# A nanobody against a halobacterial output domain

The surface this nanobody covered ran from a loop, along a helical stretch and onto a strand, with greasy side chains in the middle and several acidic ones around the rim. The target was a halobacterial output domain-containing protein, possibly just one domain of it.

Target sequence: MSDGPGRSRDATPISVALPEAVAAAKGVDVLSLPPLSTEVDLEALDDLVESSGDELRISFDIRGLRIEVAGDGSVRVE

Starting nanobody: QVQLVESGGGLVQAGGSLRLSCAASGSIFNLYYMGWYRQAPGKQRELVATILSNGIEAYADSVKGRFTISRDNAKNTVYLQMNSLKPEDTAVYYCRHSTRRGGSIYDYWGQGTQVTVSS

Here is the predicted structure of the unmutated complex.
């Protein structure tokens, strides 16, 4: 039985994708990363992305990293 | 009940600066995020900048490096410093405050302030 196309990869919430991206950029396991929820309301970030349209492109800095978030929920570390 | 009062819009030459303010009157509980959106004629409203309750700032690519969002929590006020303005920044700018109350999220919007950047 095949998984739905792109759902698990493209549907990842920012609340999951951001910690994983930060951990990867820092070269650590995500479970050993100090929780980002102590520094940012991840649920608020999810809601913001969902409420701001598919053409959204925003960036911000967290833990010394530049983060870019697109309206499709993708996260890049620069 | 919350009312948002925007100020600071106007006409400015390209390359100039403006500072927008948005003060919330009334009771605000459990702020979620605050921010600025803009809408040019014939276009959809778009996010310009937002500041989350913990102080994290996020910016649209088109304004990054030129605009700075900030807040004064004691006054329940959010500001948008707009530098190096371009004609394409011409729009009505709307303030948004989002709050969490009793497990629900409530959005409050200002009535908008016009920013016009002449070449």
């Amino acid at each position: 039985m095949s998984d739905g196309p792109g759902r698990s990869r493209d549907a990842t919430p920012i609340s999951v994708a951001l910690p994983e991206a930060v951990a990867a950029a820092k070269g650590v396991d995500v479970l050993s990363l100090p929780p980002l929820s102590t520094e940012v309301d991840l649920e608020a970030l999810d809601d913001l992305v969902e409420s701001s349209g598919d053409e959204l492109r925003i960036s911000f800095d967290i833990r010394g990293l530049r983060i870019e978030v697109a309206g499709d929920g993708s996260v890049r570390v620069e | 009940q919350v009312q948002l009062v925007e100020s600071g819009g106007g006409l400015v030459q390209a390359g100039g600066s403006l500072r927008l303010s948005c003060a919330a009157s009334g009771s605000i509980f459990n702020l979620y995020y605050m921010g600025w959106y803009r809408q040019a004629p014939g276009k959809q409203r778009e996010l310009v900048a937002t500041i989350l309750s913990n102080g994290i700032e996020a910016y649209a690519d088109s304004v990054k490096g030129r605009f700075t969002i900030s807040r004064d929590n004691a006054k329940n006020t959010v500001y948008l410093q707009m530098n190096s303005l371009k004609p394409e920044d011409t729009a009505v700018y709307y303030c948004r405050h989002s709050t969490r109350r009793g497990g629900s999220i409530y959005d409050y919007w200002g009535q908008g302030t016009q920013v016009t950047v002449s070449s």

Nothing was measured in a lab: the structures and the verdicts on them all came from computation. Residues are numbered sequentially along each chain, without an antibody numbering scheme. Every change was made in the nanobody, and each trial was built on and compared with the best design so far, the current lead.

## Trial 1

The changes were leucine in place of Asn54, valine in place of Glu57, threonine in place of Ala58 and asparagine in place of Arg96. In CDR2, Asn54 had hydrogen-bonded to the backbone of target Glu39, Glu57 had grazed the target's strand, and Ala58 had rested on its Ile58 and Phe60. Arg96, in CDR3, had bonded to target Ser51.

The variant scored far below the starting design and had no reliable placement. Removing two hydrogen-bonding side chains at once may have contributed.

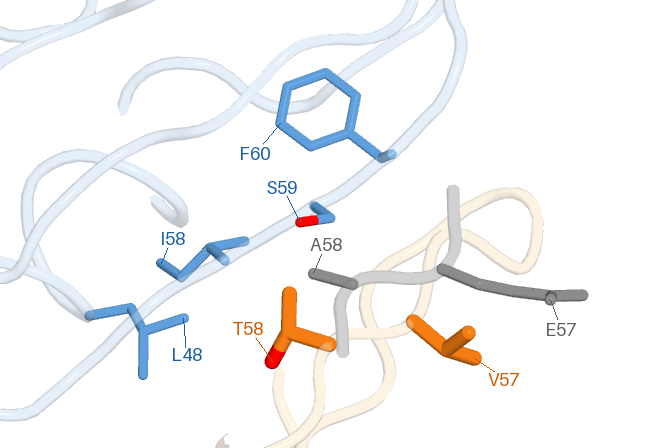
Threonine in place of Ala58 and valine in place of Glu57 near target Ile58, Ser59 and Phe60, with old side chains gray, new ones orange and target residues blue. Each close-up shows one of several predicted models, with close polar atoms joined by dashes; a bond that most other predictions lack is treated as absent in the text.

## Trial 2

Next came arginine in place of Tyr32, lysine in place of Leu52 and histidine in place of Ile56. Tyr32, in CDR1, had lain against target Ala44 and Asp47, Leu52 against target Leu45, and Ile56 against target Val40 and Phe60.

This too scored far below the current lead, its position uncertain. Polar groups at 52 and 56 plausibly suited those greasy partners poorly.

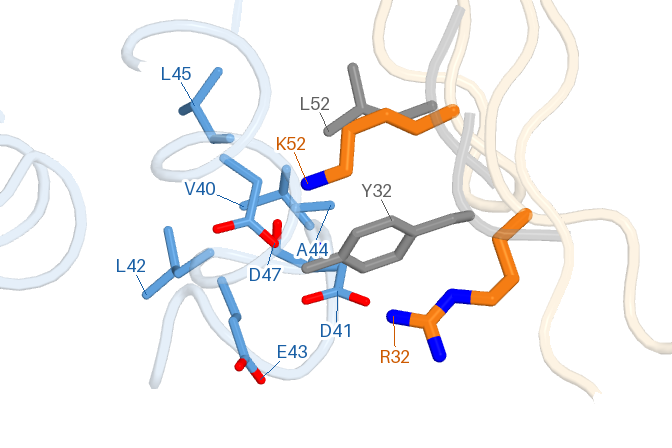
Lysine in place of Leu52 and arginine in place of Tyr32, overlaid on the earlier pose near target Ala44, Leu45 and Asp47.

## Trial 3

This trial put phenylalanine in place of Leu52, arginine in place of Ile56 and alanine in place of Tyr59. The first two had touched target Leu45, Val40 and Phe60, while Tyr59 had paired backbone to backbone with target Ser59.

The variant scored about level with the current lead, which stayed. Phe52 spread across target Val40, Ala44, Leu45 and Leu48. Arg56 gave up target Phe60 but formed a salt bridge with target Glu39, so gains and losses may have cancelled. Ala59 kept the backbone bond, which evidently needed no ring.

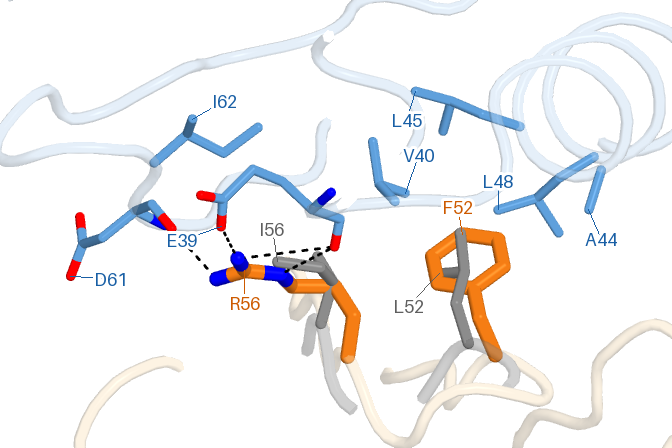
Arginine in place of Ile56 and phenylalanine in place of Leu52 near target Glu39, Val40, Leu45 and Leu48.

## Trial 4

Here the nanobody received tryptophan in place of Tyr32, isoleucine in place of Thr50, tyrosine in place of Ala58 and serine in place of Arg100. The old residues had met, in order, the target's Ala44 and Asp47, its Leu48, its Ile58 and Phe60, and, through a salt bridge, its Asp41.

It scored below the current lead, with no trustworthy pose. Three larger side chains may have crowded the interface just as a charge pair vanished.

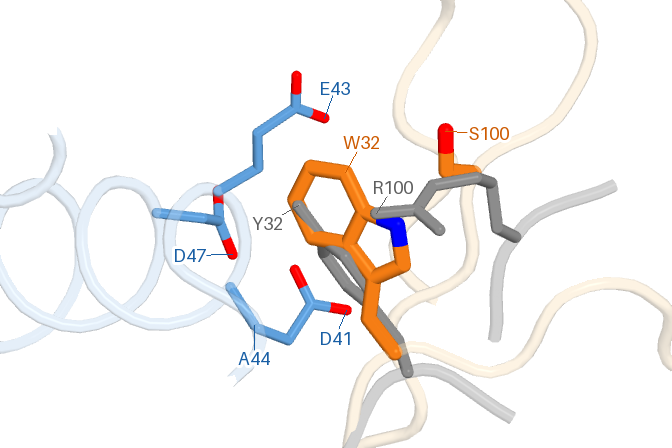
Tryptophan in place of Tyr32 and serine in place of Arg100 near target Asp41, Ala44 and Asp47.

## Trial 5

Aspartate in place of Tyr59 came with tyrosine in place of Arg96 and leucine in place of Ile105. Tyr59 and Arg96 had bonded to target Ser59 and Ser51 respectively, and Ile105, in CDR3, had only brushed target Asp47.

The result scored below the current lead and could not be placed with confidence. Losing a positive charge and adding a negative one may have been unhelpful against an acidic target.

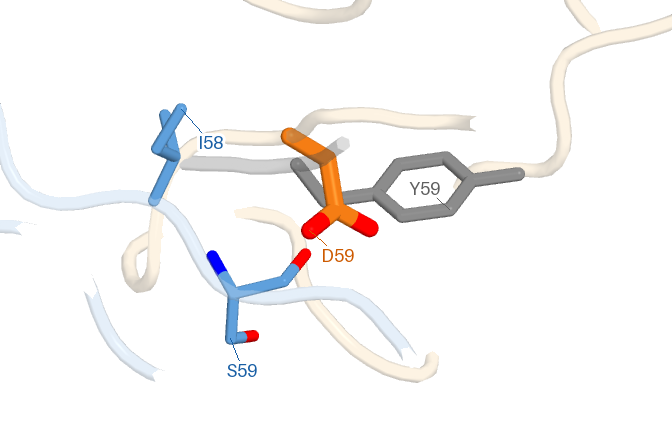
Aspartate in place of Tyr59, overlaid on the earlier pose beside target Ile58 and Ser59.

## Trial 6

The changes were histidine in place of Tyr33, tyrosine in place of Leu52 and leucine in place of Arg96. All three old residues had faced the target's helical stretch: Tyr33 at Ala44 and Leu48, Leu52 at Leu45, and Arg96 at Ser51.

Together they scored far below the current lead, leaving the pose unresolved. Leucine could not have kept the bond to target Ser51, and more polar rings may have fitted the greasy patch badly.

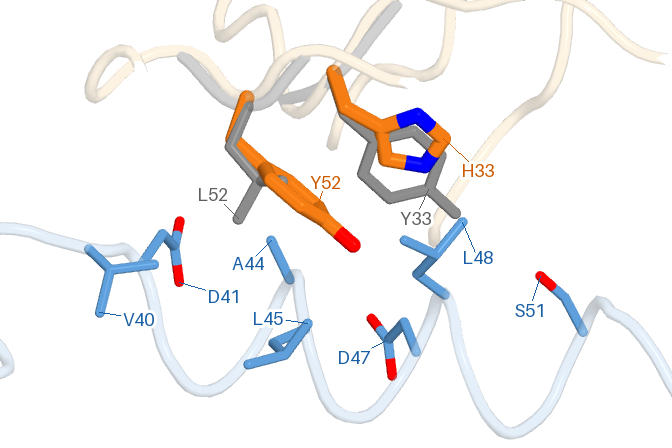
Histidine in place of Tyr33 and tyrosine in place of Leu52, overlaid on the earlier pose near target Ala44, Leu45 and Leu48.

## Trial 7

This variant carried arginine in place of Tyr33, threonine in place of Ile56 and isoleucine in place of Thr99. Tyr33 had covered target Ala44 and Leu48, Ile56 had covered target Val40 and Phe60, and Thr99 had no lasting partner.

It scored far below the current lead, without a dependable placement. Weaker hydrophobic packing at two sites was a possible cause.

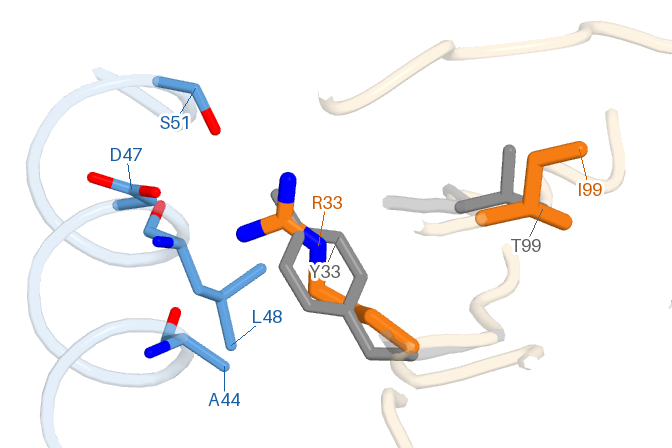
Arginine in place of Tyr33 and isoleucine in place of Thr99, overlaid on the earlier pose near target Ala44, Asp47 and Leu48.

## Trial 8

Histidine in place of Asn54 was combined with threonine in place of Ala58, leucine in place of Tyr59 and lysine in place of Ile105. Asn54 had bonded to the target's loop at Glu39, Ala58 and Tyr59 had lain along its strand, and Ile105 had skimmed its Asp47.

The combination scored far below the current lead, and no clear pose emerged. As in trial 1, positions 54 and 58 had both changed, so their effects could not be separated.

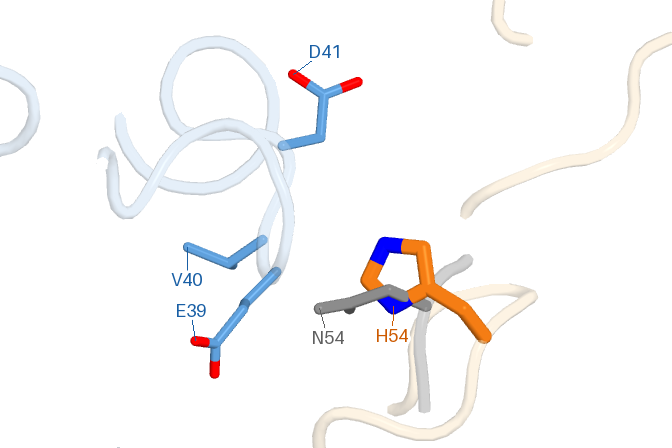
Histidine in place of Asn54, overlaid on the earlier pose near target Glu39, Val40 and Asp41.

## Trial 9

The changes were phenylalanine in place of Tyr33, phenylalanine in place of Leu52 and aspartate in place of Asn54. Tyr33 had touched target Ala44 and Leu48, Leu52 had touched target Leu45, and Asn54 had bonded to the backbone of target Glu39.

This variant scored above the current lead, and all three changes were carried forward. Phe33 stayed on target Leu48, while Phe52 spanned target Ala44, Leu45 and Leu48. Asp54 bonded to the backbone of target Asp41, and the nanobody's Tyr32 reached target Glu43. Two nonpolar rings probably suited the helix, though trial 3 had shown that Phe52 did not guarantee a gain.

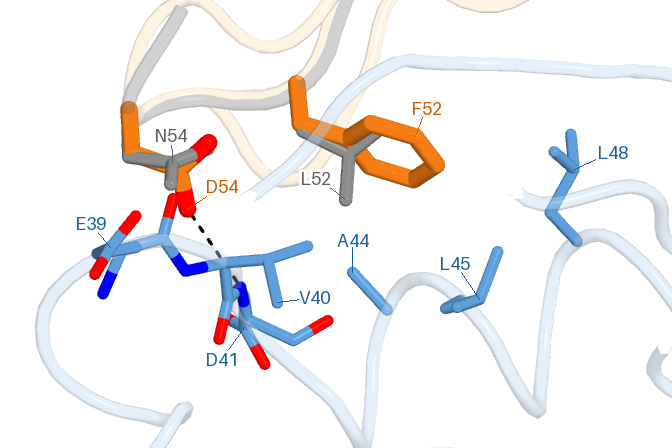
Aspartate in place of Asn54 and phenylalanine in place of Leu52 near target Asp41, Ala44, Leu45 and Leu48.

## Trial 10

Next were tryptophan in place of Tyr32, glutamine in place of Asp54 and threonine in place of Arg96. Tyr32 had by now nestled among target Asp41, Glu43, Ala44 and Asp47, hydrogen-bonding as well as packing. Asp54 had held the backbone of target Asp41, and Arg96 had held target Ser51.

The variant scored far below the current lead and lacked a credible pose. Disturbing three hydrogen-bonding sites together may have been too much.

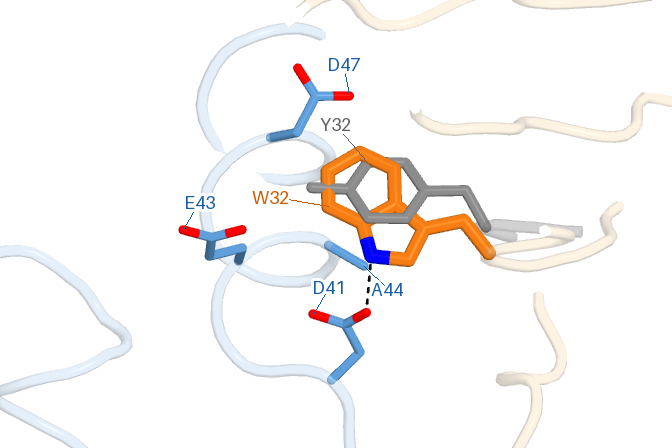
Tryptophan in place of Tyr32 near target Asp41, Glu43, Ala44 and Asp47.

## Trial 11

This trial used phenylalanine in place of Tyr32, asparagine in place of Tyr59 and serine in place of Arg96. These had hydrogen-bonded, respectively, to the target around Asp47, to the backbone of its Ser59 and to its Ser51.

It scored far below the current lead, with its placement in doubt. Phenylalanine lacked the hydroxyl for an acidic partner, and serine was probably too short to replace arginine.

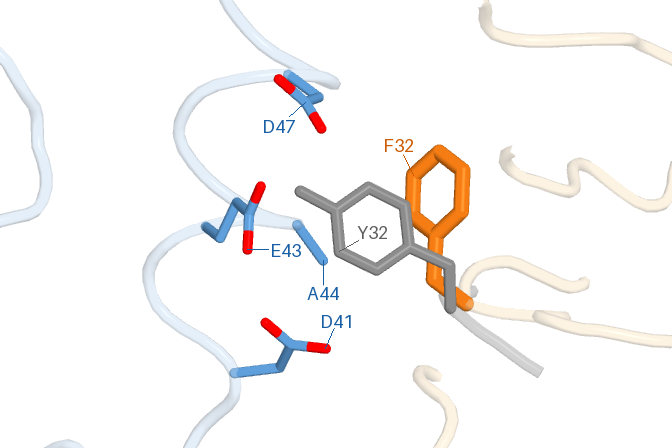
Phenylalanine in place of Tyr32 near target Asp41, Glu43, Ala44 and Asp47.

## Trial 12

Isoleucine in place of Thr50 joined tryptophan in place of Phe52 and tyrosine in place of Arg96. Thr50 and Phe52 had shared target Leu48, with Phe52 also on target Ala44 and Leu45, and Arg96 had bonded to target Ser51.

The set scored far below the current lead and gave no firm pose. Extra bulk may have overfilled the space around target Leu48, although the loss of Arg96 could equally have been responsible.

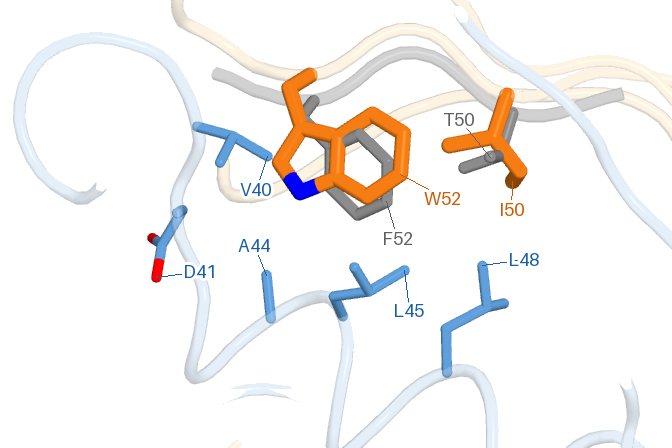
Tryptophan in place of Phe52 and isoleucine in place of Thr50 near target Ala44, Leu45 and Leu48.

## Trial 13

The changes were leucine in place of Tyr59, asparagine in place of Arg100 and valine in place of Ile105. Tyr59 had paired with target Ser59, Arg100 had formed a salt bridge, now with target Glu43, and Ile105 had hardly reached target Asp47.

This scored far below the current lead, with no convincing placement. The missing positive charge was a reasonable suspect.

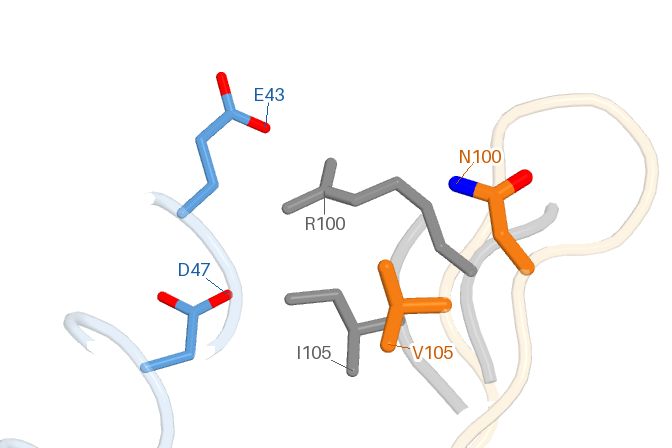
Asparagine in place of Arg100 and valine in place of Ile105, overlaid on the earlier pose near target Glu43 and Asp47.

## Trial 14

Here came serine in place of Glu57, arginine in place of Tyr59 and valine in place of Arg100. Glu57 had grazed target Ser59 and Phe60, Tyr59 had bonded to that serine's backbone, and Arg100 had paired with target Glu43.

Again the variant scored far below the current lead and could not be reliably positioned. Like trial 13, it altered both 59 and 100, so the broken salt bridge remained only a suspect.

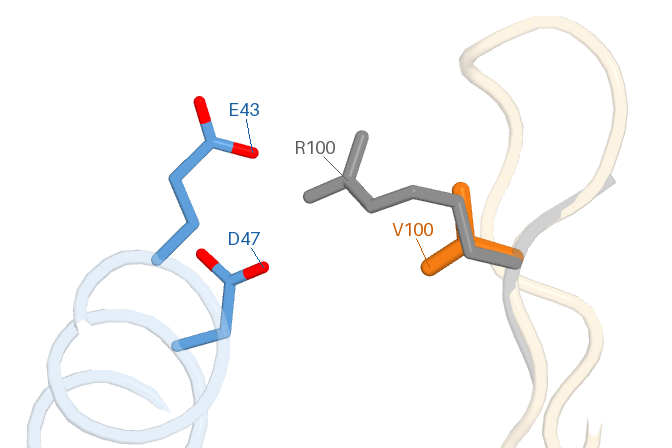
Valine in place of Arg100, overlaid on the earlier pose near target Glu43 and Asp47.

## Trial 15

The nanobody took serine in place of Phe29, arginine in place of Tyr32 and isoleucine in place of Thr99. Only Tyr32 had made lasting contact, with target Asp41, Glu43, Ala44 and Asp47.

The variant scored above the current lead and replaced it. Arg32 lay against target Ala44 and formed a salt bridge with target Asp47, while Ser29 and Ile99 found no steady partner and the nanobody's Ala58 lost target Ile58. The charge pair was the likeliest benefit, though it was not tested alone. Arg32 and Ile99 had appeared in trials 2 and 7, which suggested that those losses depended on the accompanying changes or the background.

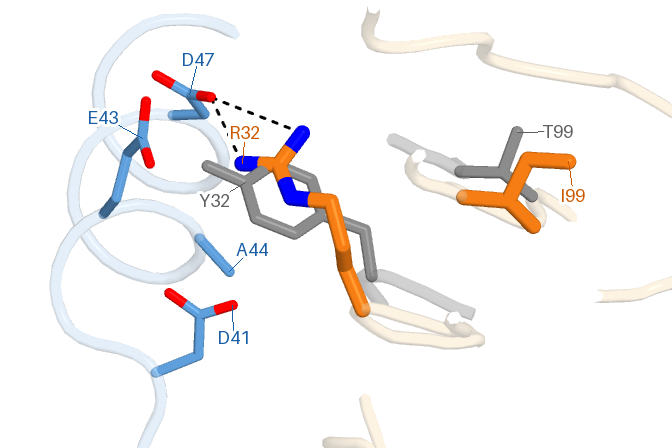
Arginine in place of Tyr32 and isoleucine in place of Thr99 near target Glu43, Ala44 and Asp47.

## Trial 16

This trial put isoleucine in place of Arg32, asparagine in place of Phe33 and threonine in place of Ile56. Arg32 had paired with target Asp47, Phe33 had sat on target Leu48, and Ile56 on target Val40, Phe60 and Ile62.

It scored far below the current lead, its pose unsettled. The chemistry was probably backwards: a greasy group at an acidic site and polar groups at greasy ones.

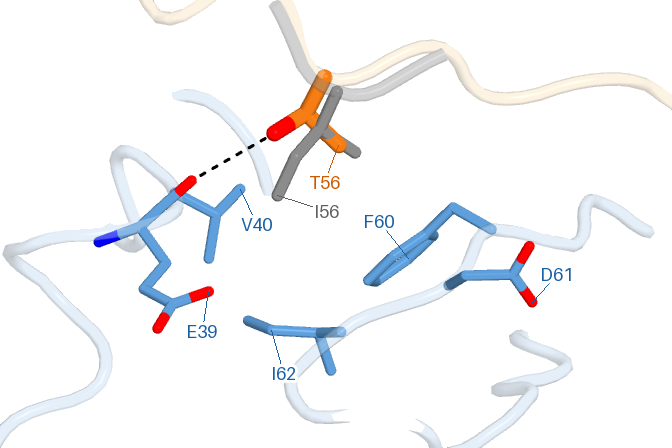
Threonine in place of Ile56 near target Val40, Phe60 and Ile62.

## Trial 17

The changes were arginine in place of Met34, isoleucine in place of Glu57, methionine in place of Tyr59 and asparagine in place of Ser98. Met34 and Ser98 had no steady partners, Glu57 had brushed target Ser59 and Phe60, and Tyr59 had bonded to that serine's backbone.

Scoring above the current lead, this variant took over with all four changes. The new residues behaved much like the old, and the nanobody's Arg32 packed less against target Asp47 but kept its salt bridge. The contacts did not explain the gain, though a more positive nanobody may have suited the acidic target.

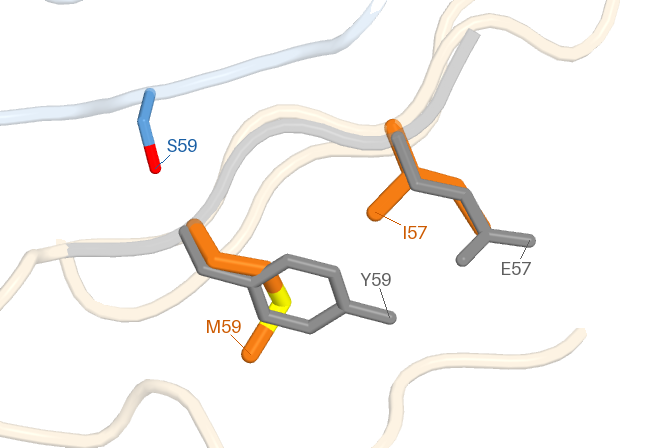
Methionine in place of Tyr59 and isoleucine in place of Glu57 beside target Ser59.

## Trial 18

Alanine went in place of Arg32, Asp54 and Arg96, and tryptophan in place of Phe33. The first three had bonded to target Asp47, the backbone of target Asp41 and target Ser51, while Phe33 had covered target Ala44 and Leu48.

The variant scored far below the current lead. Trp33 kept the packing and added a bond to the backbone of target Ala44, but all three polar links were gone. The nanobody's Phe52 also slipped off target Ala44, and its Ile56 off target Val40. New contacts, including a salt bridge from its Arg100 to target Asp41, apparently did not compensate.

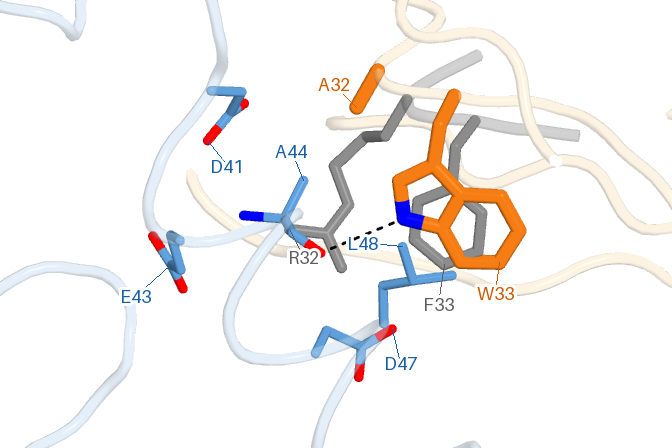
Tryptophan in place of Phe33 and alanine in place of Arg32 near target Asp41, Ala44, Asp47 and Leu48.

## Trial 19

This variant had serine in place of Arg32, proline in place of Ile57, aspartate in place of Ala58 and glutamine in place of Arg96. The arginines had held target Asp47 and Ser51, Ile57 had skimmed the target's strand, and Ala58 had rested on its Phe60.

It scored far below the current lead, with no secure placement. Besides losing both arginines, it may have suffered from proline distorting the paired strand or from a charge facing an aromatic ring.

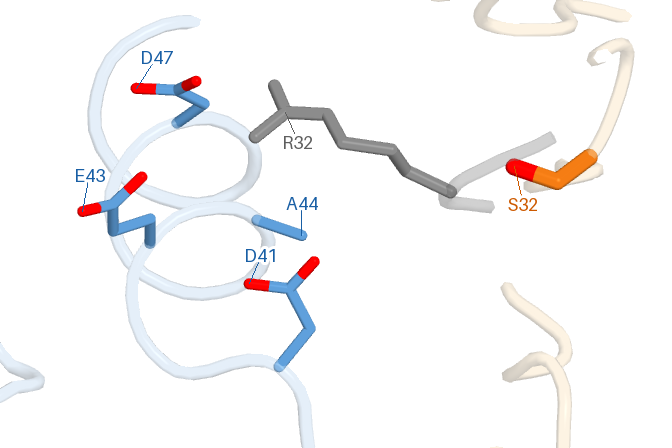
Serine in place of Arg32, overlaid on the earlier pose near target Ala44 and Asp47.

## What this target wants from a binder

The best design came from trial 17 and also carried the changes of trials 9 and 15. It scored far above the start, with a confidently predicted interface.

Final nanobody: QVQLVESGGGLVQAGGSLRLSCAASGSISNLRFRGWYRQAPGKQRELVATIFSDGIIAMADSVKGRFTISRDNAKNTVYLQMNSLKPEDTAVYYCRHNIRRGGSIYDYWGQGTQVTVSS

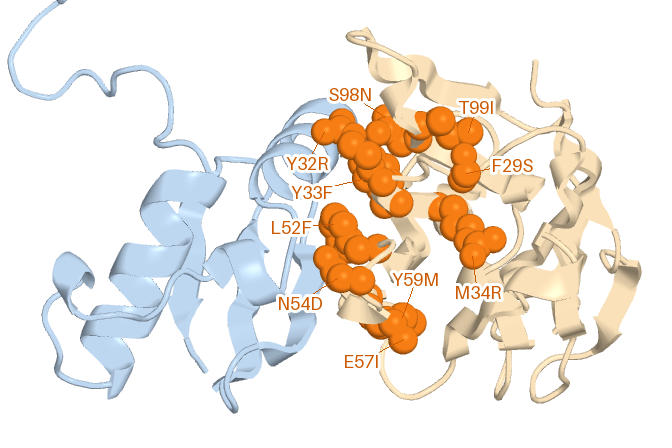
The whole final complex, with the target pale blue, the binder pale orange and side chains that differ from the start as orange spheres.

The predictions favored a nonpolar center: the binder's Phe33 and Phe52 over target Ala44, Leu45 and Leu48, a compact Thr50 beside them, and its Ile56 and small Ala58 against target Phe60. Framework Leu47 added packing on target Leu48, Leu56 and Ile58.

Around that center they favored specific polar links. The binder's Arg32 and Arg100 paired with target Asp47 and Glu43, its Arg96 and Tyr37 bonded to target Ser51 and Ser52, and its Asp54 to the backbone of target Asp41. Binder positions 59 and 61 paired with the target's strand through their backbones, and tyrosine, alanine and methionine all kept the bond at 59.

The predictions argued against replacing Arg96 or Arg100, enlarging positions 50 and 58, and putting tryptophan or more polar residues where Phe33 and Phe52 sat. Position 56 was less strict, since arginine there reached target Glu39 in a variant that held level. Because every trial combined several changes, these preferences remain inferences from computed patterns.